# Nanobody swaps against a Chryseobacterium Knr4/Smi1-like domain-containing protein

Target sequence: MKKVIFINKGLNNEDIKAVKCVDDKYMLLSYFVGQFRFLDDIQEVIDDLENVKNGLQTWGDIIYPLGNNWDIGYGNGSLDVENNVAYFLTGNKYNKSFKIPIQEFIDIMKDWKVFMT

Starting nanobody (VHH): QVQLVESGGGLVQAGGSLRLSCAASGFTVSSYNMHWYRQAPGKEREWVAAIVTRGGKTHYADSVKGRFTISRDNAKNTVYLQMNSLKPEDTAVYYCNVLIPSPPDPFDIYWGQGTQVTVSA

Predicted starting complex, target first:
């Protein structure tokens, strides 16, 4: 059951690849995935998630060195990863919190990387 | 209201330098990935550089790597493009750009009006 789809957003002279949620409750997932627009940045997220899954780092180890939470931008929400579950936590009333297994999240990021290639 | 205003373009001889500015309002530059594009006469707009939110990482088109540097000043809400070792083929209108999430759409696309850079031989 897909939670996001990948589209080419652009009529006229704009052809920009994007991530769209299939249901509004997954809006934070679509925004998080779609913010990574360079292959090496997408790969870095994949590597970070795999390291957390394999117990080599905690999510805290990844986000603390820069002194900031990994905000899903613009006050929309945040991402926390614990016990092989990715928690998407809303910061406003317009979108919803939800969780997905970390492996599903990794697979979505890998599929996004392929689409951006 | 989202606005992007480019400045700092001009006429410069090959080998010279310019610094472009993109003053932003209606949003905070540190919260979004910021881009420079350019468009030469008769050509399609091409991507030049980006500065992303995470760690302030930067990315460059191959044609400008080692010569151009993107940066931002969060206090002035401004993004810069330092252009060194300019070549005639760098002649273009330079635009800054931001993508801002806009439910139900993935994002809206915002462009400035552009600033002309002309590099003479």
């Amino acid at each position: 059951m897909k939670k996001v789809i990948f589209i080419n957003k652009g009529l006229n002279n704009e052809d920009i690849k994007a991530v769209k949620c299939v249901d509004d409750k997954y809006m934070l997932l679509s925004y998080f995935v779609g913010q990574f627009r360079f292959l090496d940045d997408i790969q870095e997220v994949i590597d970070d998630l795999e390291n957390v899954k394999n117990g080599l780092q905690t999510w805290g180890d990844i986000i603390y060195p820069l002194g900031n939470n990994w905000d899903i931008g613009y006050g929309n929400g945040s991402l926390d990863v614990e016990n092989n579950v990715a928690y998407f936590l809303t910061g406003n009333k317009y979108n919803k919190s939800f969780k997905i297994p970390i492996q599903e999240f990794i697979d979505i990021m890998k599929d996004w990387k392929v689409f951006m290639t | 209201q989202v606005q992007l205003v480019e400045s700092g373009g001009g006429l410069v001889q090959a080998g010279g330098s310019l610094r472009l500015s993109c003053a932003a309002s209606g949003f905070t530059v540190s919260s979004y990935n910021m881009h420079w594009y350019r468009q030469a006469p008769g050509k399609e707009r091409e991507w030049v550089a980006a500065i992303v939110t995470r760690g302030g990482k930067t990315h460059y088109a191959d044609s400008v790597k080692g010569r151009f540097t993107i940066s931002r000043d969060n206090a002035k809400n401004t993004v810069y493009l330092q252009m060194n070792s300019l070549k005639p083929e760098d002649t273009a209108v330079y635009y800054c750009n931001v993508l801002i999430p806009s439910p139900p759409d993935p994002f809206d696309i915002y462009w400035g009006q552009g600033t002309q850079v002309t590099v003479s031989a």

Residues are numbered sequentially along each chain, without an antibody scheme. At the start, the binder's H35, W47, A50, V52 and H59 surrounded target F38. CDR2 faced the target's acidic D41, E44 and D48, and CDR1 met its Y74 and Q35. CDR3 stretched from helical target residues M27 and Y31 to strand residues K9, I16, A18 and K20.

Every structure and binding effect here was computed, and none was measured. Each mutant was built on and compared with the template, the best design up to that point.

Mutant 1. When S31A+Y32F went into CDR1, predicted affinity held, and the template stayed. A31 rested against target Y74, which serine had only grazed, and F32 kept tyrosine's contact with the same ring, while binder P101 lost it. Neither hydroxyl seemed important in this setting.

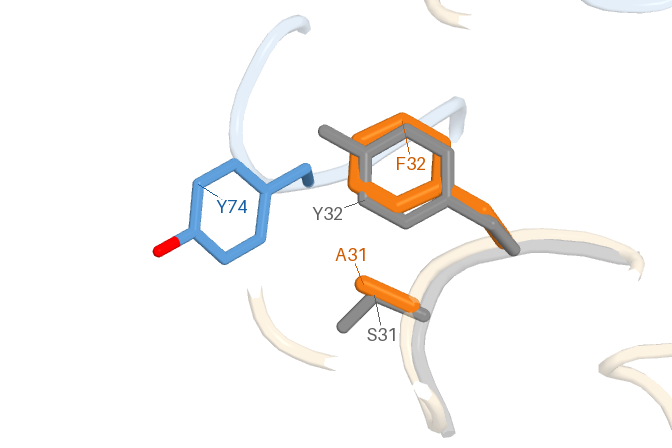
S31A+Y32F beside target Y74, with old side chains gray, new ones orange and target residues blue. In every panel, a dashed line is a polar contact in that particular model; the text goes by what most predictions agree on, which may be fewer bonds.

Mutant 2. The computed effect of T53S+L99E was unfavorable for binding, and the pair was dropped. CDR2 position 53 remained at the fringe of target Q35. In CDR3, L99 had lain against target I16 and R37; glutamate made a salt bridge with R37, but both it and binder I109 lost I16. The charge pair may not have repaid the lost nonpolar contact.

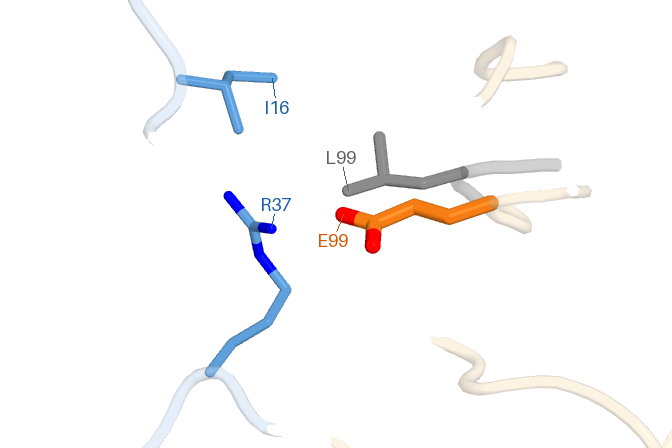
L99E with target I16 and R37.

Mutant 3. G55P+P101F improved predicted binding and became the template. In CDR2, proline settled onto target L66, which glycine had hardly reached. In CDR3, F101 kept target Y31 and exchanged Y74 for G73, where the absence of a side chain can let a ring approach the backbone. The gain came although binder R54 lost target W70 and binder I109 lost target I16.

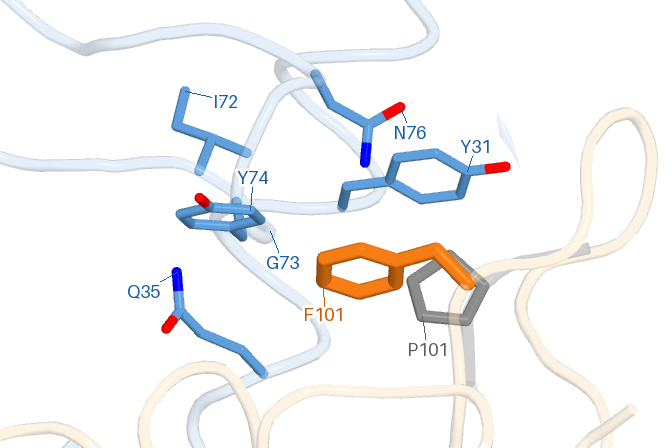
P101F among target Y31, Q35, I72, G73 and Y74.

Mutant 4. Given L99V+I109L in CDR3, the binder was expected to bind far worse, so the template stood. Valine, a carbon shorter than leucine, lost target R37 and found no stable partner, while position 109 still touched target L11. Reach at 99 may matter, though this small contact change did not fully explain the drop.

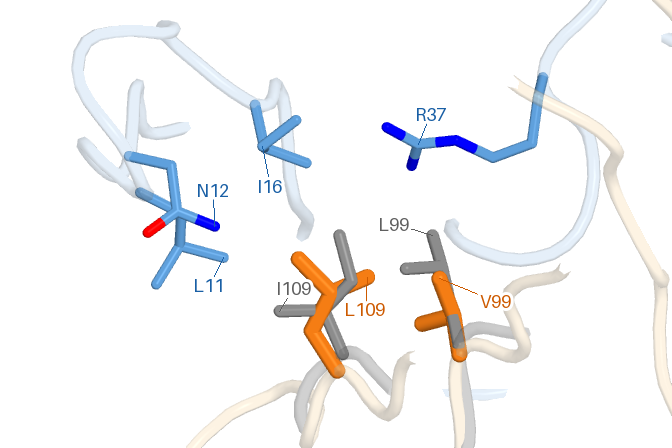
L99V+I109L near target L11, I16 and R37.

Mutant 5. The predicted affinity of T28I+R54L came out ahead, and both swaps were carried forward. I28 gave CDR1 a new contact with target Y74. In CDR2, position 54 traded salt bridges with target E44 and D48 for packing against F36, D41 and W70, and binder P55 picked up target P65. Covering aromatic surface was plausibly worth more than exposed charge pairs, but I28's share was not separated.

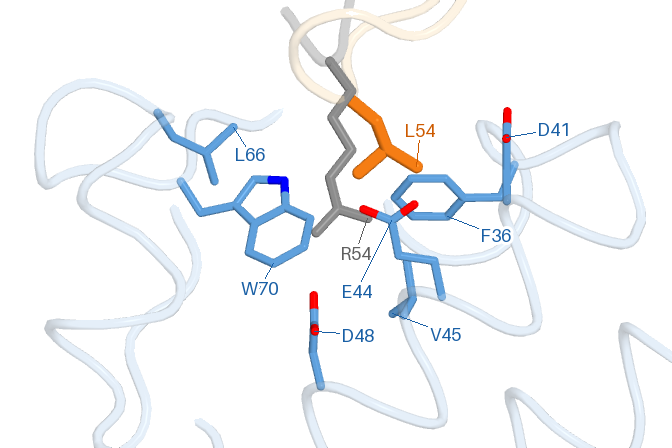
R54L among target F36, D41, E44, D48 and W70.

Mutant 6. Under F101W+P106R in CDR3, modelled affinity moved sharply downward, and the template stayed. Tryptophan kept target Y31 but left I72 and G73 for M27. Arginine abandoned proline's contact with target A18 and merely brushed K9, a like charge. Binder S31, P103 and F107 also lost contacts, suggesting that the larger side chains unsettled the loop.

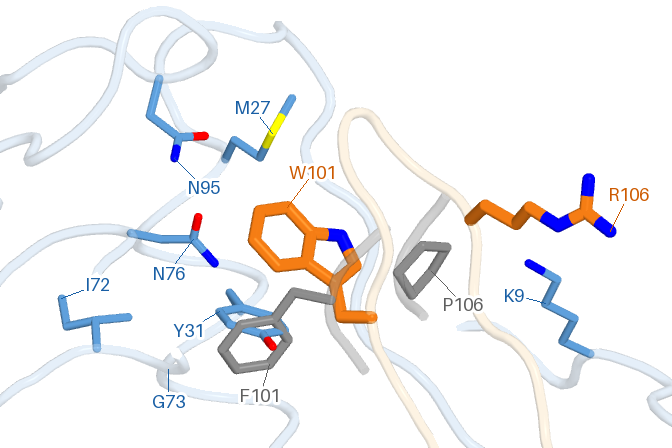
F101W+P106R with target K9, M27, Y31, I72 and G73.

Mutant 7. When P55G alone was put into CDR2, predicted affinity fell steeply, so proline was retained. Glycine lost target P65 and scarcely met L66. Nearby, binder L54 and H59 stopped packing on target D41, and binder K57 lost its salt bridge to target D40. Proline probably supplied both a nonpolar surface and the stiffness that positioned its neighbors.

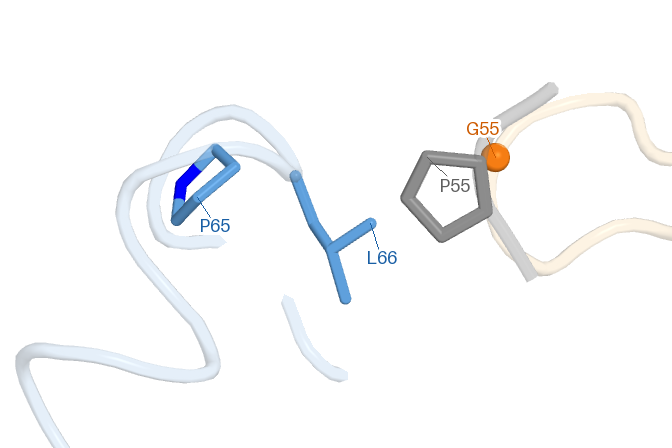
P55G opposite target P65 and L66.

Mutant 8. The effect of F101P+P106V in CDR3 was computed as unfavorable, and neither was kept. Proline at 101 held target Y31 but no longer reached I72 or G73. Valine shifted position 106 from target A18 to K20, and binder L99 lost target R37. Either the missing aromatic ring or a reshaped loop could have been responsible.

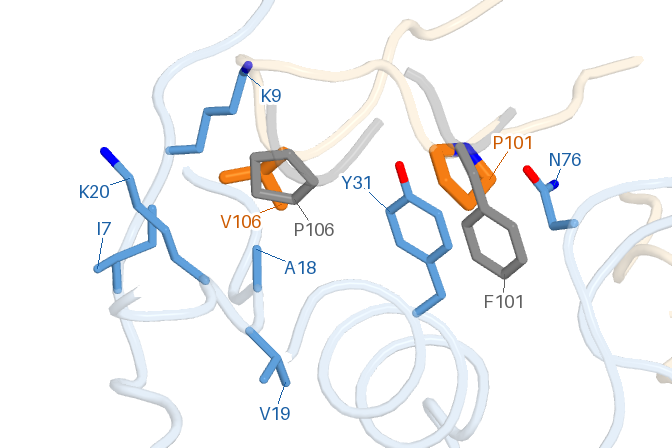
F101P+P106V with target A18, K20 and Y31.

Mutant 9. P103Y strengthened predicted binding and became the template. This CDR3 proline had lain against target M27 and Y31. Tyrosine kept M27, extended to D24 and made a hydrogen bond with Y31 involving backbone, while binder F101 gained target Q35. The longer aromatic side chain apparently covered surface beyond proline's reach.

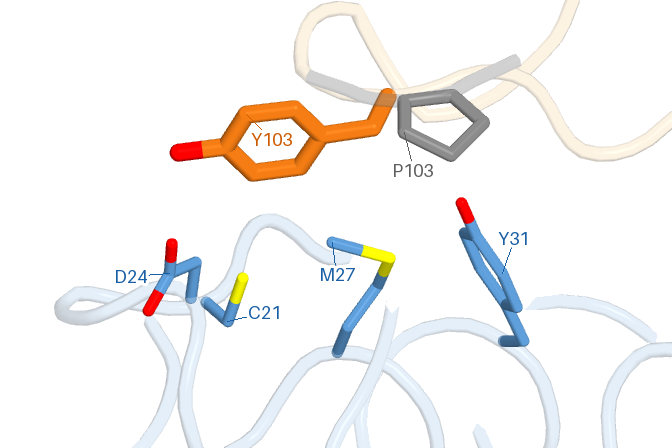
P103Y with target C21, D24, M27 and Y31.

Mutant 10. With L54F+F101Y, the binder was likely to bind much more weakly, and the pair was discarded. F54 kept target F36 and W70 but exchanged D41 and E44 for V45 and L66. Y101 lost target Q35 and I72. Target D71, P65 and D40 also lost their respective contacts with binder S31, P55 and K57. Both swaps added bulk, which may have disturbed a close fit.

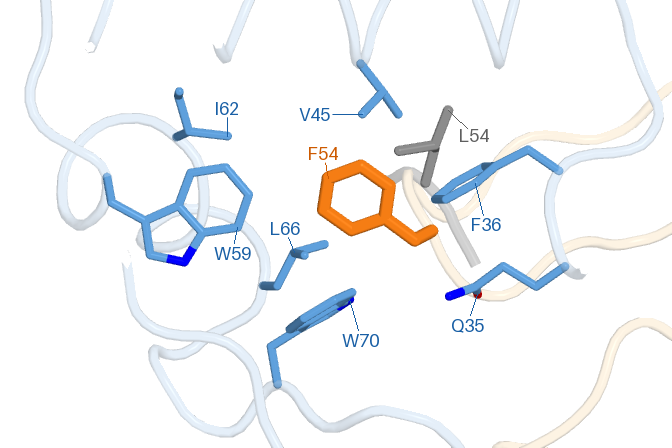
L54F among target F36, V45, L66 and W70.

Mutant 11. Set against the template, the predicted affinity of S31N came out behind, so serine stayed. In this template, CDR1's S31 hydrogen-bonded to target D71 and lay against G73 and Y74. Asparagine retained only Y74, and binder L54 lost target E44. A small side chain seemed to fit best here; alanine had been tolerated in mutant 1, before the D71 bond existed.

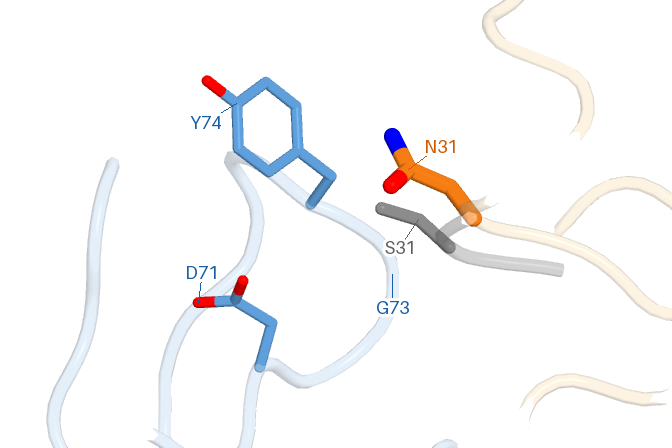
S31N beside target D71, G73 and Y74.

Mutant 12. Under P55R+F101L, expected affinity dropped a long way, and the template was unchanged. Arginine gave up target P65 and L66 for salt bridges with E44 and D48. Leucine kept only target Y31, and CDR1 lost its hold on target D71 and G73, although binder F107 gained a backbone hydrogen bond to target K9. Again, new charge pairs did not appear to replace lost packing.

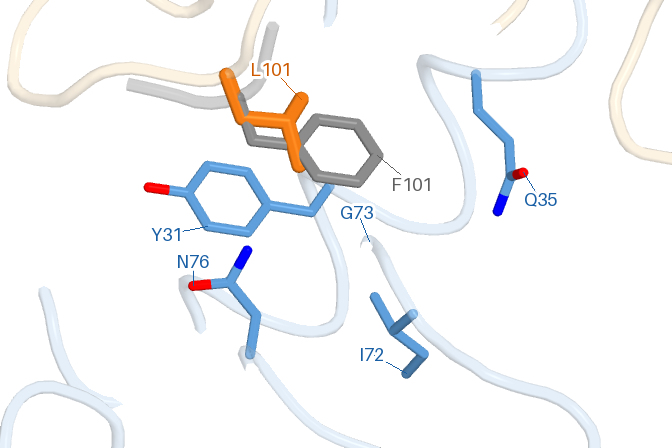
F101L with target Y31, Q35, I72 and G73.

Mutant 13. When F101L+P104F entered CDR3, predicted affinity fell heavily, and both were set aside. L101 touched target Y31 and G73 but missed Q35 and I72. P104 had only skimmed target K20, and phenylalanine found no lasting contact. Binder I28 lost target Y74, and binder S31 lost target D71 and G73. This recurring loss hinted that F101 helped seat CDR1.

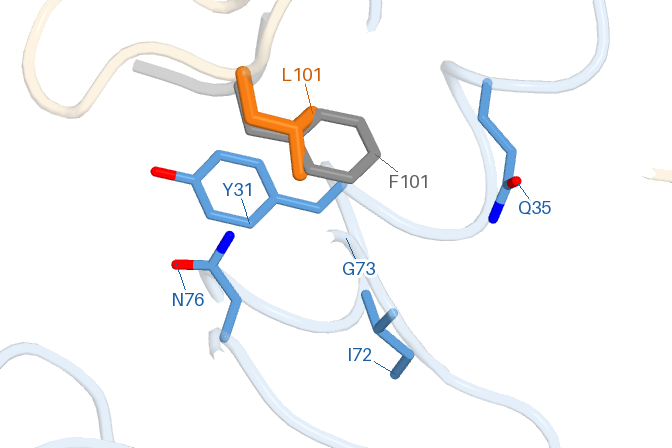
F101L near target Y31, Q35, I72, G73 and N76.

Mutant 14. The predicted effect of A50V+L54D in CDR2 was strongly unfavorable, leaving the template in place. No reliable pose emerged, so new contacts could not be read. Valine might have crowded target F38, which A50 had touched, and aspartate might have been repelled by target D41 and E44.

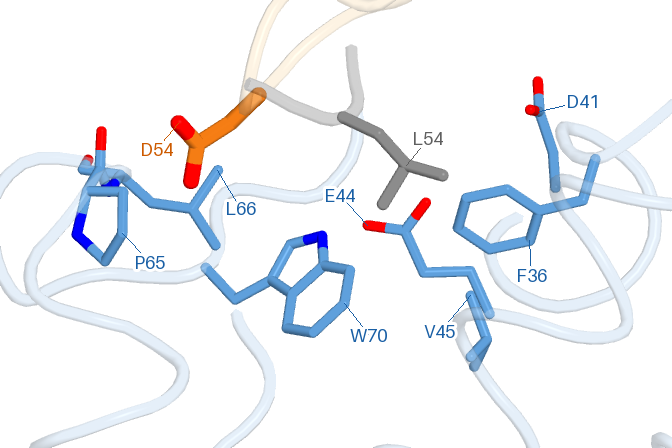
L54D laid onto the earlier design's pose, near target F36, D41, E44 and W70.

Mutant 15. L54R+F101P, which restored two starting residues, impaired predicted binding and was not kept. Arginine recovered its salt bridges with target E44 and D48 but left F36 and W70, and proline touched only target Y31. Binder P106 gained target I7 and K9, while binder S31 and P55 lost target D71 and P65. Broad packing again seemed preferable.

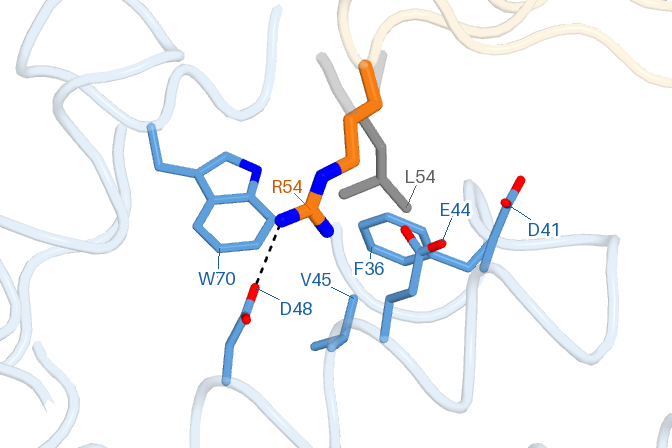
L54R with target F36, E44, D48 and W70.

Mutant 16. Given Y103H+F107S in CDR3, the binder was expected to bind far worse, and the template remained. Histidine left target D24, M27 and Y31 for Y94. Serine hydrogen-bonded to target K9 but lost phenylalanine's packing across K9, I16 and A18. Binder Y32 and F101 made new hydrogen bonds to target Y74 and N76, respectively, which apparently could not replace the two large rings.

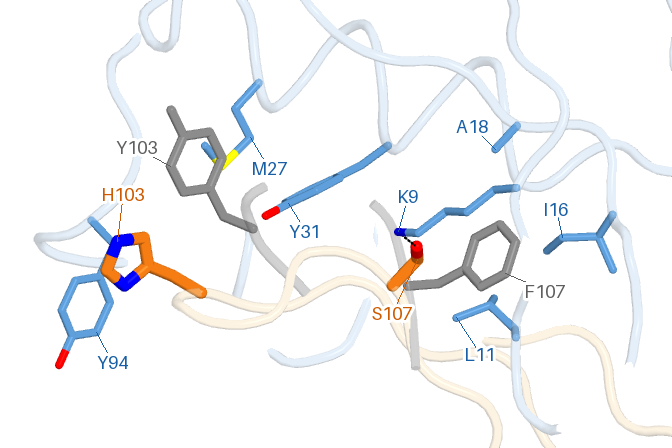
Y103H+F107S with target K9, I16, A18, M27, Y31 and Y94.

Mutant 17. The modelled affinity of P106Y came out far behind, so this CDR3 proline stayed. Tyrosine moved off target A18 and V19 onto K20. Binder F101 lost target I72, binder Y103 lost target D24, and binder F107 traded packing on target K9 for a backbone hydrogen bond. As arginine and valine had also left A18, proline likely set a loop shape suited to this strand.

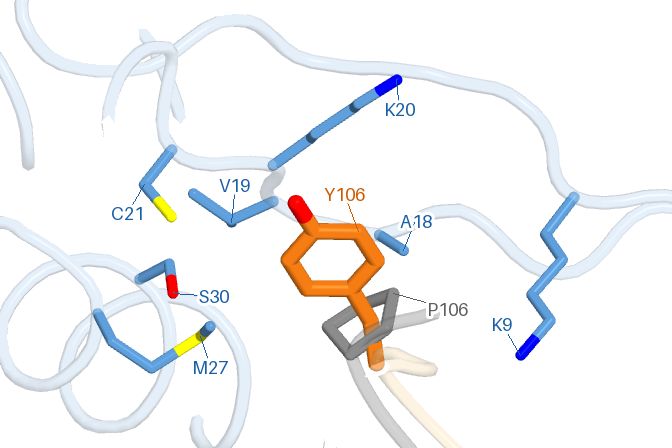
P106Y beside target K9, A18, V19 and K20.

Mutant 18. Under L54D+I109L, predicted affinity declined greatly, and the pair was dropped. Aspartate left target F36, D41, E44 and W70 and touched only L66, consistent with repulsion from the acidic helix. L109 kept target L11 but lost I16. Binder P106 and F107 gained contacts, while binder S31, Y32 and P55 each lost some.

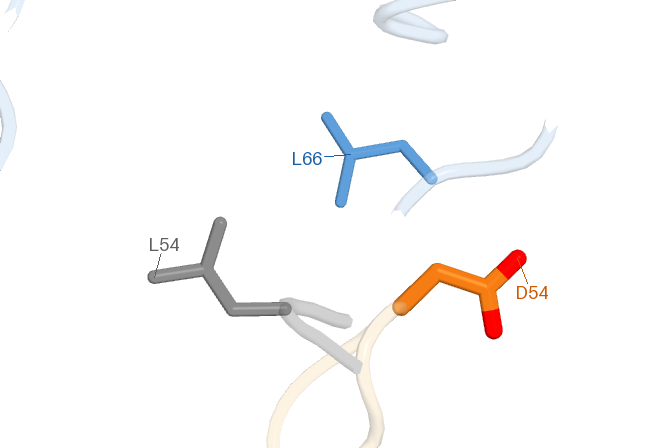
L54D near target L66, with the old binder laid onto the new pose.

The best design was mutant 9, carrying T28I+R54L+G55P+P101F+P103Y. It was predicted to bind far better than the start, with a confidently modelled interface.

Final sequence: QVQLVESGGGLVQAGGSLRLSCAASGFIVSSYNMHWYRQAPGKEREWVAAIVTLPGKTHYADSVKGRFTISRDNAKNTVYLQMNSLKPEDTAVYYCNVLIFSYPDPFDIYWGQGTQVTVSA

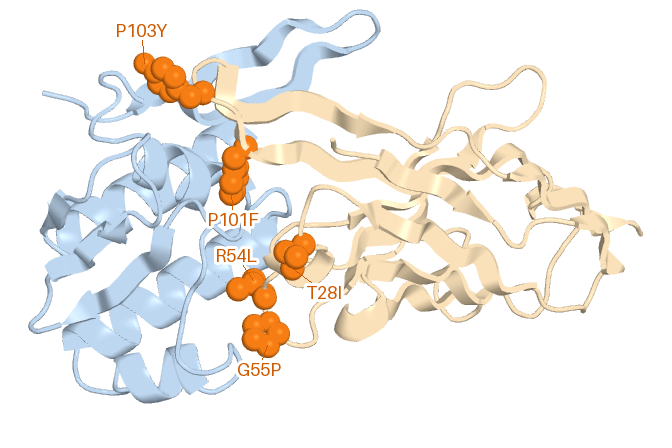
The final complex, with the target pale blue, the binder pale orange and side chains that differ from the start as orange spheres.

The predictions favored close packing supported by rigid loops. Single swaps gave the clearest evidence: proline at binder 55 against target P65 and L66, tyrosine at 103 against target D24 and M27, proline at 106 against target A18 and V19, and serine at 31 beside target D71.

Paired swaps supported leucine at binder 54 against target F36 and W70, phenylalanine at 101 between target Y31 and G73, and isoleucine at 28 on target Y74. They also favored keeping binder L99 on target R37, and binder F107 and I109 over target I16. The binder's cluster around target F38 and its K57 salt bridges to the acidic helix were part of the final interface but were little tested.

The predictions argued against aspartate at binder 54, extra bulk at 31, 54, 101 or 106, glycine at 55, and shrinking the rings at 101, 103 or 107. Above all, they disfavored trading a well-packed nonpolar side chain for a salt bridge, even on this acidic surface.